# Substitutions in a minibinder against a Caenorhabditis RGS domain-containing protein

## The starting interface

The starting design is a 67-residue minibinder that rests its second and third helices against a largely helical surface of an RGS domain-containing protein from Caenorhabditis. All structures and binding outcomes here are computer predictions, not measurements.

Target sequence: MVSFLCFCRSSAAVTPFEPLTAEAVREWAVNFDNLLNSKRGQKEFLSYLKKEHSECNFLFWQSVEKLKAESNQGTVKEMVHTIYHDFLAAEAVMQININATNQGIAREALGNPTPHAFDPVQQEIYGLMKRDSYGRYIRSDSYKELLASFEPEGTNSVTN

Starting binder: QDEERRRMVEAAERYVDNDDDDDDDEDFLYFFYLSNPSFFILYIYLQRYKAGGGDAAAARARIRAFA

Folding the sequences together gives this model.
Amino acid sequence: MVSFLCFCRSSAAVTPFEPLTAEAVREWAVNFDNLLNSKRGQKEFLSYLKKEHSECNFLFWQSVEKLKAESNQGTVKEMVHTIYHDFLAAEAVMQININATNQGIAREALGNPTPHAFDPVQQEIYGLMKRDSYGRYIRSDSYKELLASFEPEGTNSVTN
Amino acid sequence: QDEERRRMVEAAERYVDNDDDDDDDEDFLYFFYLSNPSFFILYIYLQRYKAGGGDAAAARARIRAFA
């Protein structure tokens, strides 16, 4: 484990090295929002998606979450531009697939950049992940091995 | 903070140079972005680079400009 990450001073509630429990990992499988409300859960989900080369939807989703939290107008404009060109433009390398209505909404965001410009697009991508890649993750060896790693007492089958 | 930024630059440059995805560098950059919202733009650029969206010289220039 990289000890530098153990000294991150961001917040105790969001530090990546707080002990994770089997109970917390089980909550991720209860519903998709539990996974997304966990910083460790998001990191593990992203790692899984990168292994299957399907991370573009989730990176887009995270980018819109950051955009919604931004209050500086100049930064908002820069973020909207970056998100559009990296995920939504016809030539985007990390292009996501969205319906025609949301393609129009996405294009209009460039002319009126706000923290909420991509909310409807994000909702479509959330639904796609919930219906598809989330289920694959929860059934994956990645999830099962992580869950199993947090039960050391459960592997002790004999006591005198 | 100056040491933390130096470590970020080194990790980002290794991330650009390394054909093999190094989990330690990916983890560090991810958690650095969690702690530093202004790093978000560079973080997304690096993900785009890995997906084939740029060249190494441009990526290194972007990293140096951020620091």

On binder helix 2, Asp27 forms a salt bridge with target Lys43. Tyr30 lies against target Lys43 and Leu46 and hydrogen-bonds to target Gln62, Phe31 meets target Pro16 and Lys43, and Tyr33 touches target Lys66.

On binder helix 3, Phe40 covers target Ser63, Lys66 and Met79, Ile41 meets target Glu78, and Ile44 sits against target Asp86 and Phe87. Gln47 hydrogen-bonds to target Lys50, and Arg48 pairs with target Asp86.

Each round alters the reference, meaning the best design so far, and is compared with it.

## The contact faces of helices 2 and 3

In round 1, as a result of p.Phe28Val and p.Gln47Glu, predicted affinity falls. Binder Phe28 has no lasting target contact, whereas Gln47 bonds to target Lys50 and lies against target Leu59 and Met94. A charge beside those hydrophobic residues may be costly, but the variant cannot be placed reliably on the target, and either substitution could be responsible.

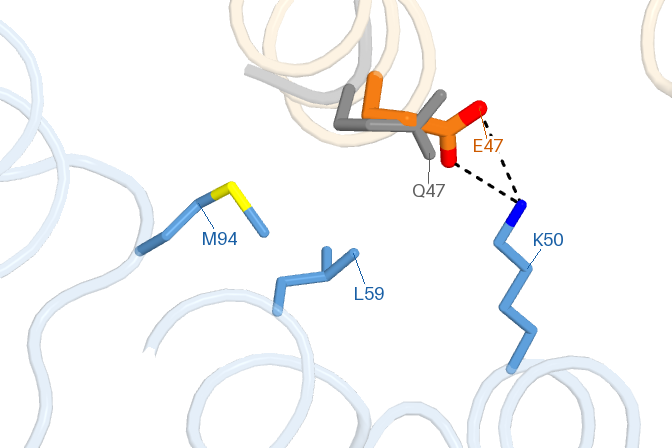
The p.Gln47Glu site, with the old side chain in gray, the new one in orange, and target Lys50, Leu59 and Met94 in blue. Each close-up shows one of several predicted models, with close polar atoms joined by dashes; the text follows the consensus of the predictions, so the two can differ.

In round 2, introducing p.Phe31Leu keeps predicted affinity about the same. The binder shifts, and position 31 trades target Pro16 and Lys43 for target Phe17, which binder Leu34 now also touches. One hydrophobic contact appears to replace another, and the reference stands.

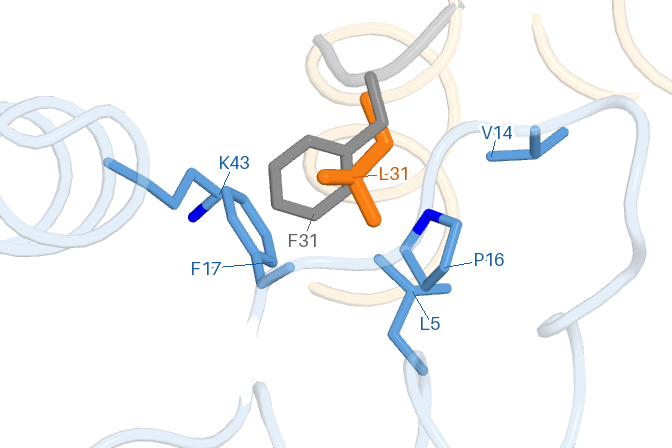
The p.Phe31Leu site with target Leu5, Val14, Pro16, Phe17 and Lys43.

In round 3, p.Asp27Val makes for a worse predicted binder. Valine cannot reproduce the salt bridge to target Lys43, and no dependable binding arrangement emerges. The starting interface may rely on this charge pair, and Asp27 stays.

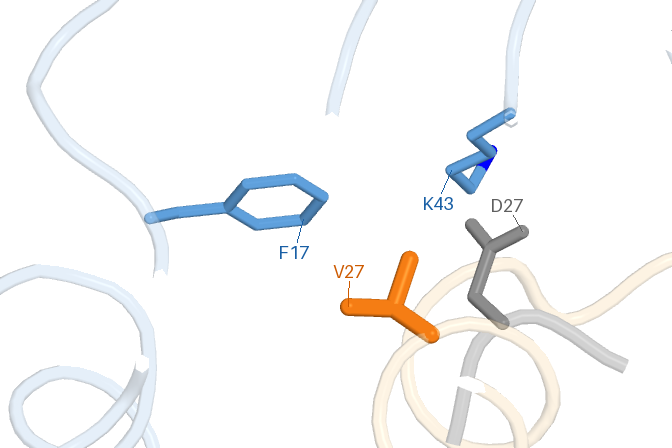
The p.Asp27Val site with target Phe17 and Lys43.

Carrying p.Ser35Arg and p.Phe40Leu in round 4, the binder is impaired in modelled binding. Ser35 has no regular partner, while Phe40 spans target Ser63, Lys66 and Met79. Leucine may cover that surface less well, but the variant's placement is uncertain and the added arginine could also matter. Neither is kept.

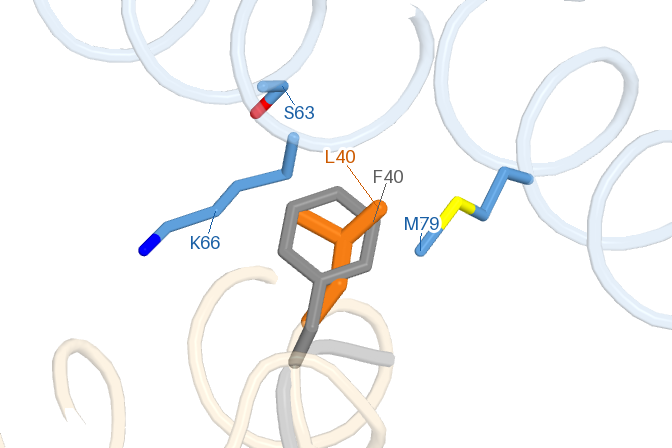
The p.Phe40Leu site with target Ser63, Lys66 and Met79.

In round 5, p.Tyr30Asn and p.Ile44Asn result in a loss of predicted affinity. Small polar amides replace the ring against target Lys43 and Leu46 and the aliphatic group against target Asp86 and Phe87. Lost hydrophobic contact is a plausible cause, although the complex is not modelled with confidence and the two effects cannot be separated.

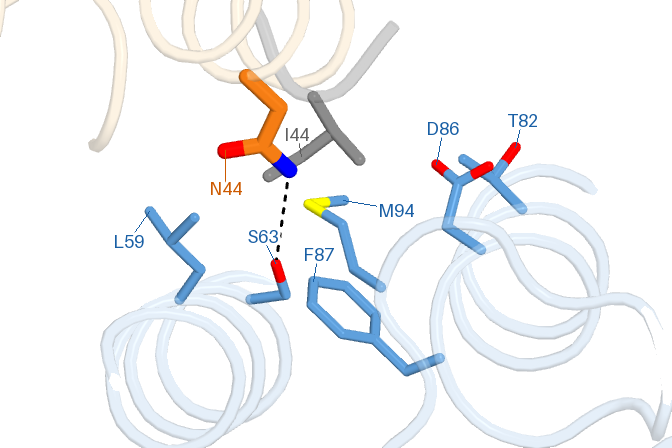
The p.Ile44Asn site with target residues including Leu59, Asp86 and Phe87.

In round 6, introducing p.Phe40Trp and p.Ala51Arg greatly raises predicted affinity. Trp40 retains target Ser63 and Lys66, exchanges target Met79 for Gln62, and adds a hydrogen bond to target Ser63. Unlike a phenyl ring, indole offers a donor as well as a broad face.

Where Ala51 only grazes target Val93 and Met94, the longer Arg51 forms a salt bridge with target Glu55 and lies along target Cys56 and Met94. Both substitutions plausibly contribute, in unknown shares, and both enter the reference.

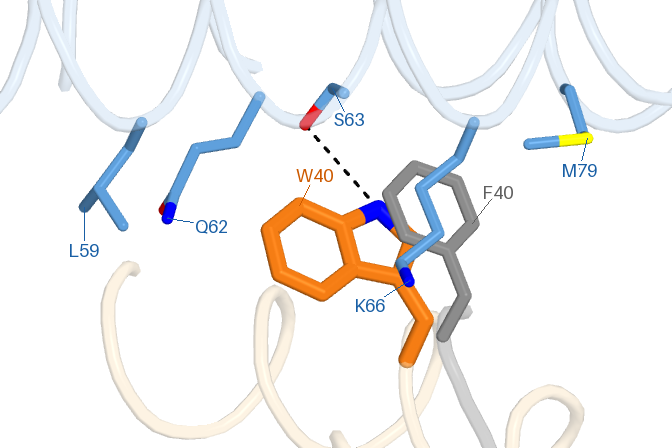
The p.Phe40Trp site with target Leu59, Gln62, Ser63, Lys66 and Met79.

## The helix junction and its flanks

In round 7, p.Pro37Phe gives a worse predicted binder. Pro37, early in helix 3, has no persistent contact, whereas phenylalanine reaches target Met79. The binder moves, gaining a backbone hydrogen bond between Leu34 and target Lys66 but separating Ile44 from target Leu59 and Arg48 from target Met94. Those losses may outweigh the gains, and proline stays.

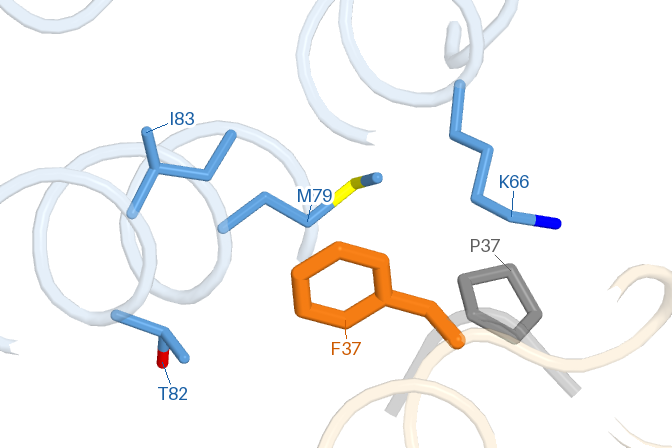
The p.Pro37Phe site, with the old binder overlaid on the new pose, beside target Lys66, Met79, Thr82 and Ile83.

With p.Leu34Glu and p.Ser35Gly in round 8, the binder is essentially unchanged in modelled binding. Both positions acquire steady partners: Glu34 pairs with target Lys39, and Gly35 makes a backbone hydrogen bond to target Lys66. The pose shifts, bringing Leu29 to target Lys43 and Phe32 to target Gln62 and Lys66. However, Asp27 loses its salt bridge and Tyr30 leaves target Lys43 and Leu46. The exchanges seem to cancel, and the pair is not adopted.

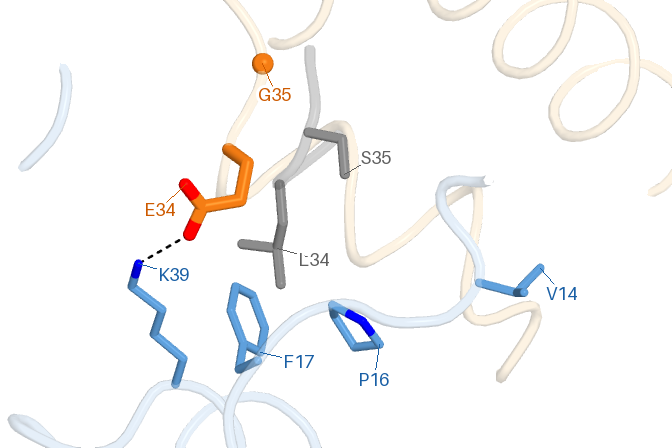
The p.Leu34Glu and p.Ser35Gly sites with target Val14, Pro16, Phe17 and Lys39.

In round 9, as a result of p.Leu34Glu and p.Ile41Leu, predicted affinity rises. Position 34, previously unengaged, forms a salt bridge and a backbone hydrogen bond with target Lys66. Leu41 keeps isoleucine's contact with target Glu78 and extends to target Met79 and Thr82. Complementary charge and a better-fitting branch may both help, and the pair joins the reference.

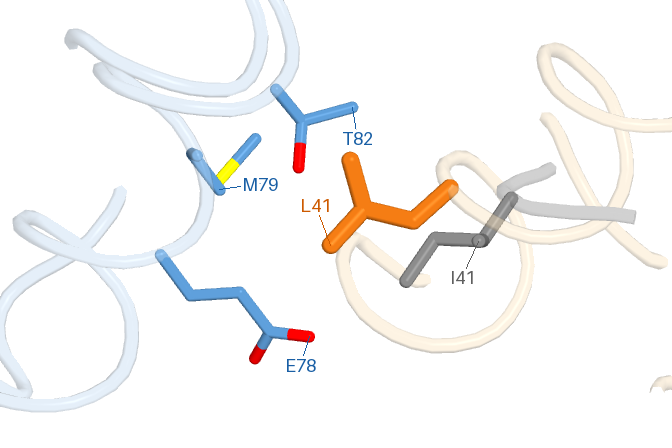
The p.Ile41Leu site with target Glu78, Met79 and Thr82.

In round 10, introducing p.Leu29Met and p.Glu34Gln lowers predicted affinity. Position 29 has no stable contact in either form. Gln34 still hydrogen-bonds to target Lys66 but, being neutral, gives up the salt bridge. That loss is the visible candidate, though an effect of methionine is not excluded. Both are dropped.

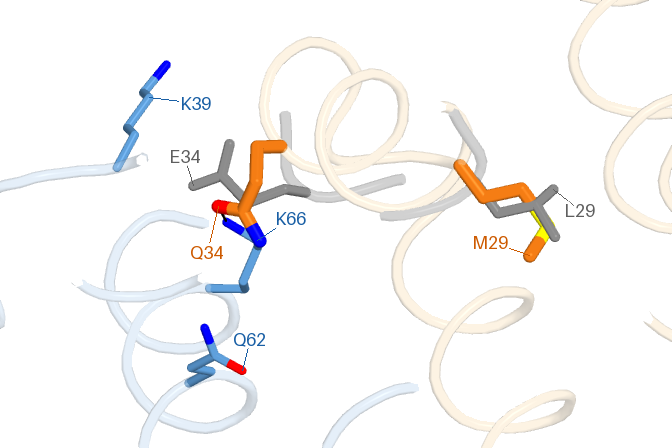
The p.Glu34Gln and p.Leu29Met sites with target Lys39, Gln62 and Lys66.

In round 11, p.Asp24Phe and p.Glu34Lys make for weaker expected binding. Position 24 goes from brushing target Arg9 to lying against target Leu46 and Lys50. Lys34 keeps the backbone bond to target Lys66 but replaces the salt bridge with a like charge.

The binder repositions, with Leu29, Tyr30 and Phe32 meeting target Lys43, Pro16 and Gln62, respectively. Tyr30 leaves target Lys43, and the salt bridges from Glu26 to target Lys50 and Asp27 to target Lys43 break. The new packing apparently fails to compensate, and the reference stands.

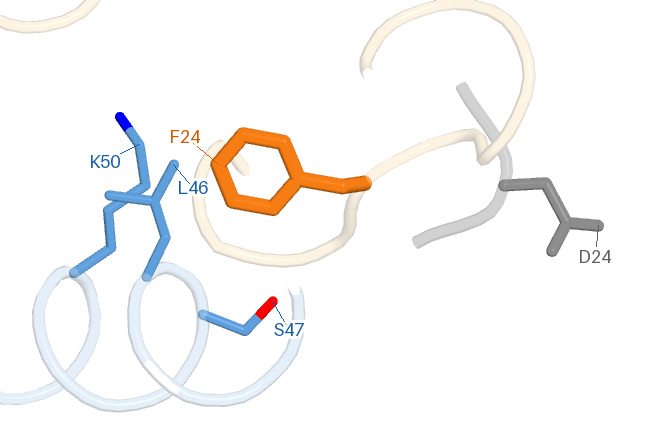
The p.Asp24Phe site, with the old binder overlaid on the new pose, beside target Leu46, Ser47 and Lys50.

Carrying p.Tyr33Leu in round 12, the binder is improved in predicted binding. Although Tyr33 touches target Lys66 in the starting design, it has no consistent contact in the current reference, and leucine makes none either. The contacts do not explain the gain. Leu33 is carried forward.

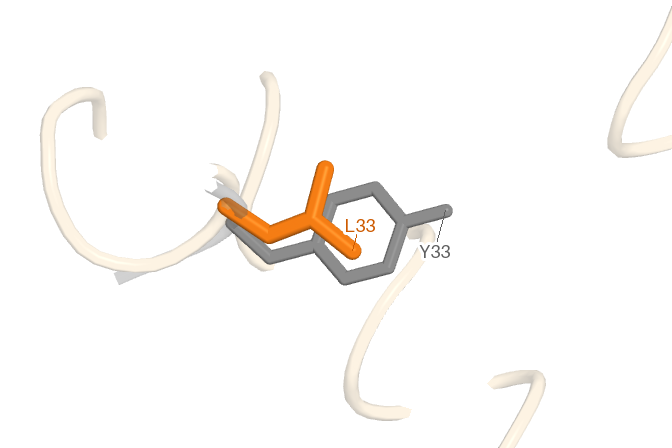
The p.Tyr33Leu site, with no target residue near enough to be drawn.

## Hydrophobic contacts and the surrounding lysines

In round 13, with p.Ile44Leu, predicted affinity is neither clearly gained nor lost. Leucine keeps target Phe87 but releases target Leu59, which binder Trp40 picks up. The patch seems to accept either isomer, and Ile44 remains.

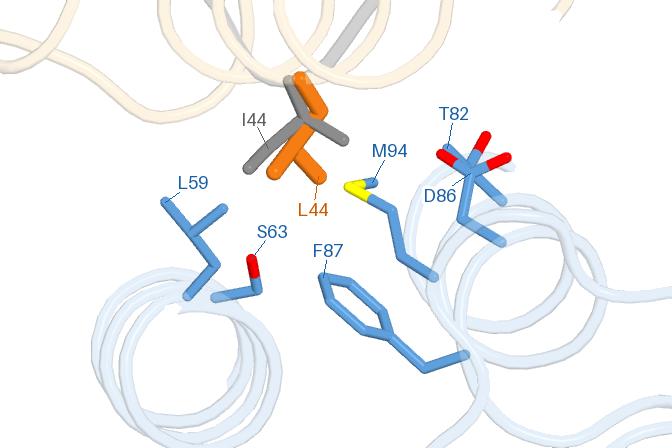
The p.Ile44Leu site with target residues including Leu59, Phe87 and Met94.

In round 14, introducing p.Phe31Tyr leaves predicted affinity about level. Either ring rests against target Lys43, and the added hydroxyl finds no steady bonding partner. Phe31 remains.

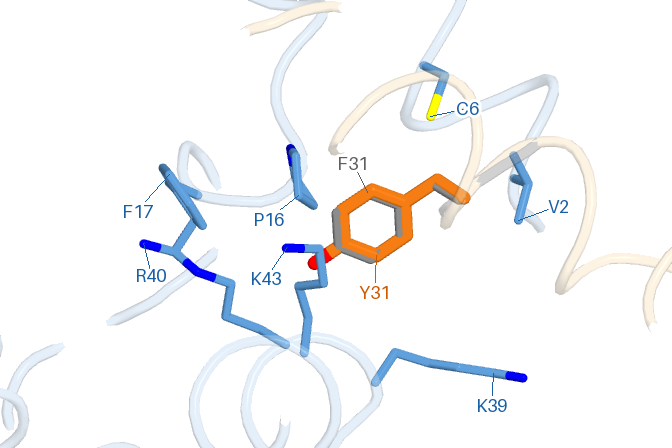
The p.Phe31Tyr site with target residues including Pro16, Phe17, Lys39 and Lys43.

In round 15, p.Arg7Leu and p.Tyr43Ile make for a far worse predicted binder. Binder Tyr43 lies against target Leu46 and hydrogen-bonds to target Lys50, a dual role that an isoleucine side chain cannot fill. Arg7, on helix 1, has no regular target contact but could influence the fold. The variant has no reliable placement, neither effect is isolated, and both substitutions are discarded.

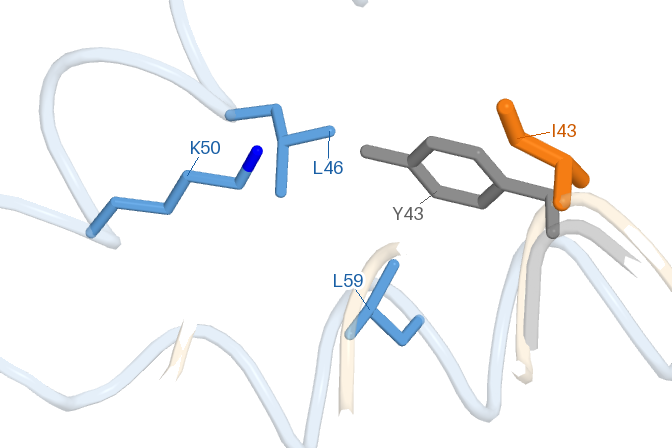
The p.Tyr43Ile site with target Leu46, Lys50 and Leu59.

Bearing p.Asp27Val and p.Glu34Tyr in round 16, the binder is roughly unchanged in modelled binding. Val27 only skims target Lys43, losing that salt bridge. Tyr34 gives up the bridges that Glu34 now makes to target Lys39 and Lys66, but lies along both lysines, keeps the backbone bond and hydrogen-bonds to target Gln42. Binder Phe31 also gains target Lys39. These contacts may offset the lost charge pairs, or this reference may need Asp27 less than the design in round 3 does. The pair is not adopted.

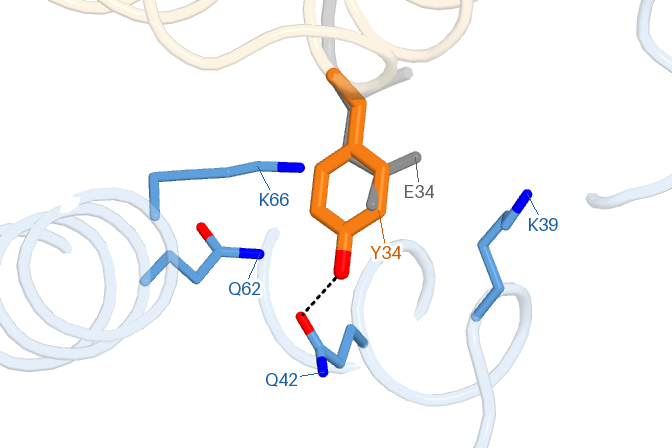
The p.Glu34Tyr site with target Lys39, Gln42, Gln62 and Lys66.

In round 17, as a result of p.Pro37Lys, predicted affinity drops sharply. Proline makes only glancing contact with target Lys66, Glu70 and Met79, whereas lysine meets target Thr75 and Met79 and pairs with target Glu78. The binder shifts, bringing Leu29 to target Lys43 and Leu46 and moving Tyr30 from target Lys43 to Pro16, while Glu26 and Asp27 lose their salt bridges. Together with round 7, this suggests that proline's rigid backbone helps seat both helices at once.

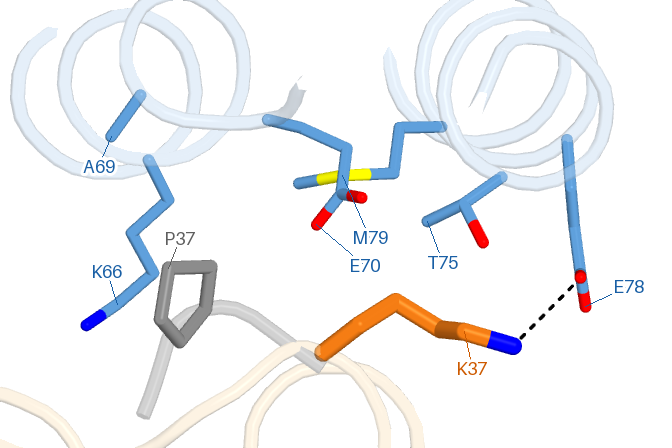
The p.Pro37Lys site with target residues including Thr75, Glu78 and Met79.

## The resulting interface

The best design is the reference set in round 12. It carries p.Tyr33Leu, p.Leu34Glu, p.Phe40Trp, p.Ile41Leu and p.Ala51Arg, has a confidently modelled interface, and is predicted to bind far better than the start.

Final binder: QDEERRRMVEAAERYVDNDDDDDDDEDFLYFFLESNPSFWLLYIYLQRYKRGGGDAAAARARIRAFA

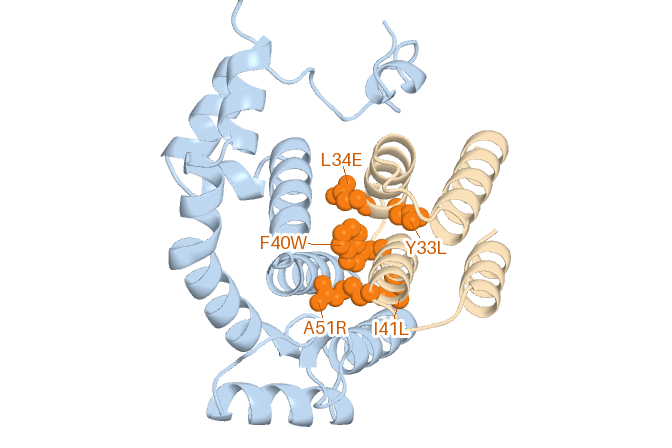
The whole final complex, with the target in pale blue, the binder in pale orange, and side chains that differ from the start as orange spheres.

On binder helix 2, the predictions favor acids facing the target's lysines: Glu26 for target Lys50, Asp27 for target Lys43, and Glu34 for target Lys39 and Lys66. Valine at 27 with tyrosine at 34 is a comparable alternative. Tyr30 supplies a ring and a hydrogen bond, position 31 tolerates leucine or tyrosine, and leucine is favored over tyrosine at 33 for no evident reason.

On binder helix 3, they favor hydrogen-bonding aromatics at 40 and 43, aliphatic side chains at 41 and 44, neutral glutamine at 47, and arginines at 48 and 51 opposite target Asp86 and Glu55. Several of these preferences rest only on paired substitutions or modelled contacts.

The predictions argue against replacing binder Pro37 with phenylalanine or lysine and, less directly, against shrinking the aromatics at 30, 40 and 43, making 44 polar, or placing a positive charge at 34. Above all, they favor adding contacts while preserving the pose, since no variant seen to shift the binder improves on its reference.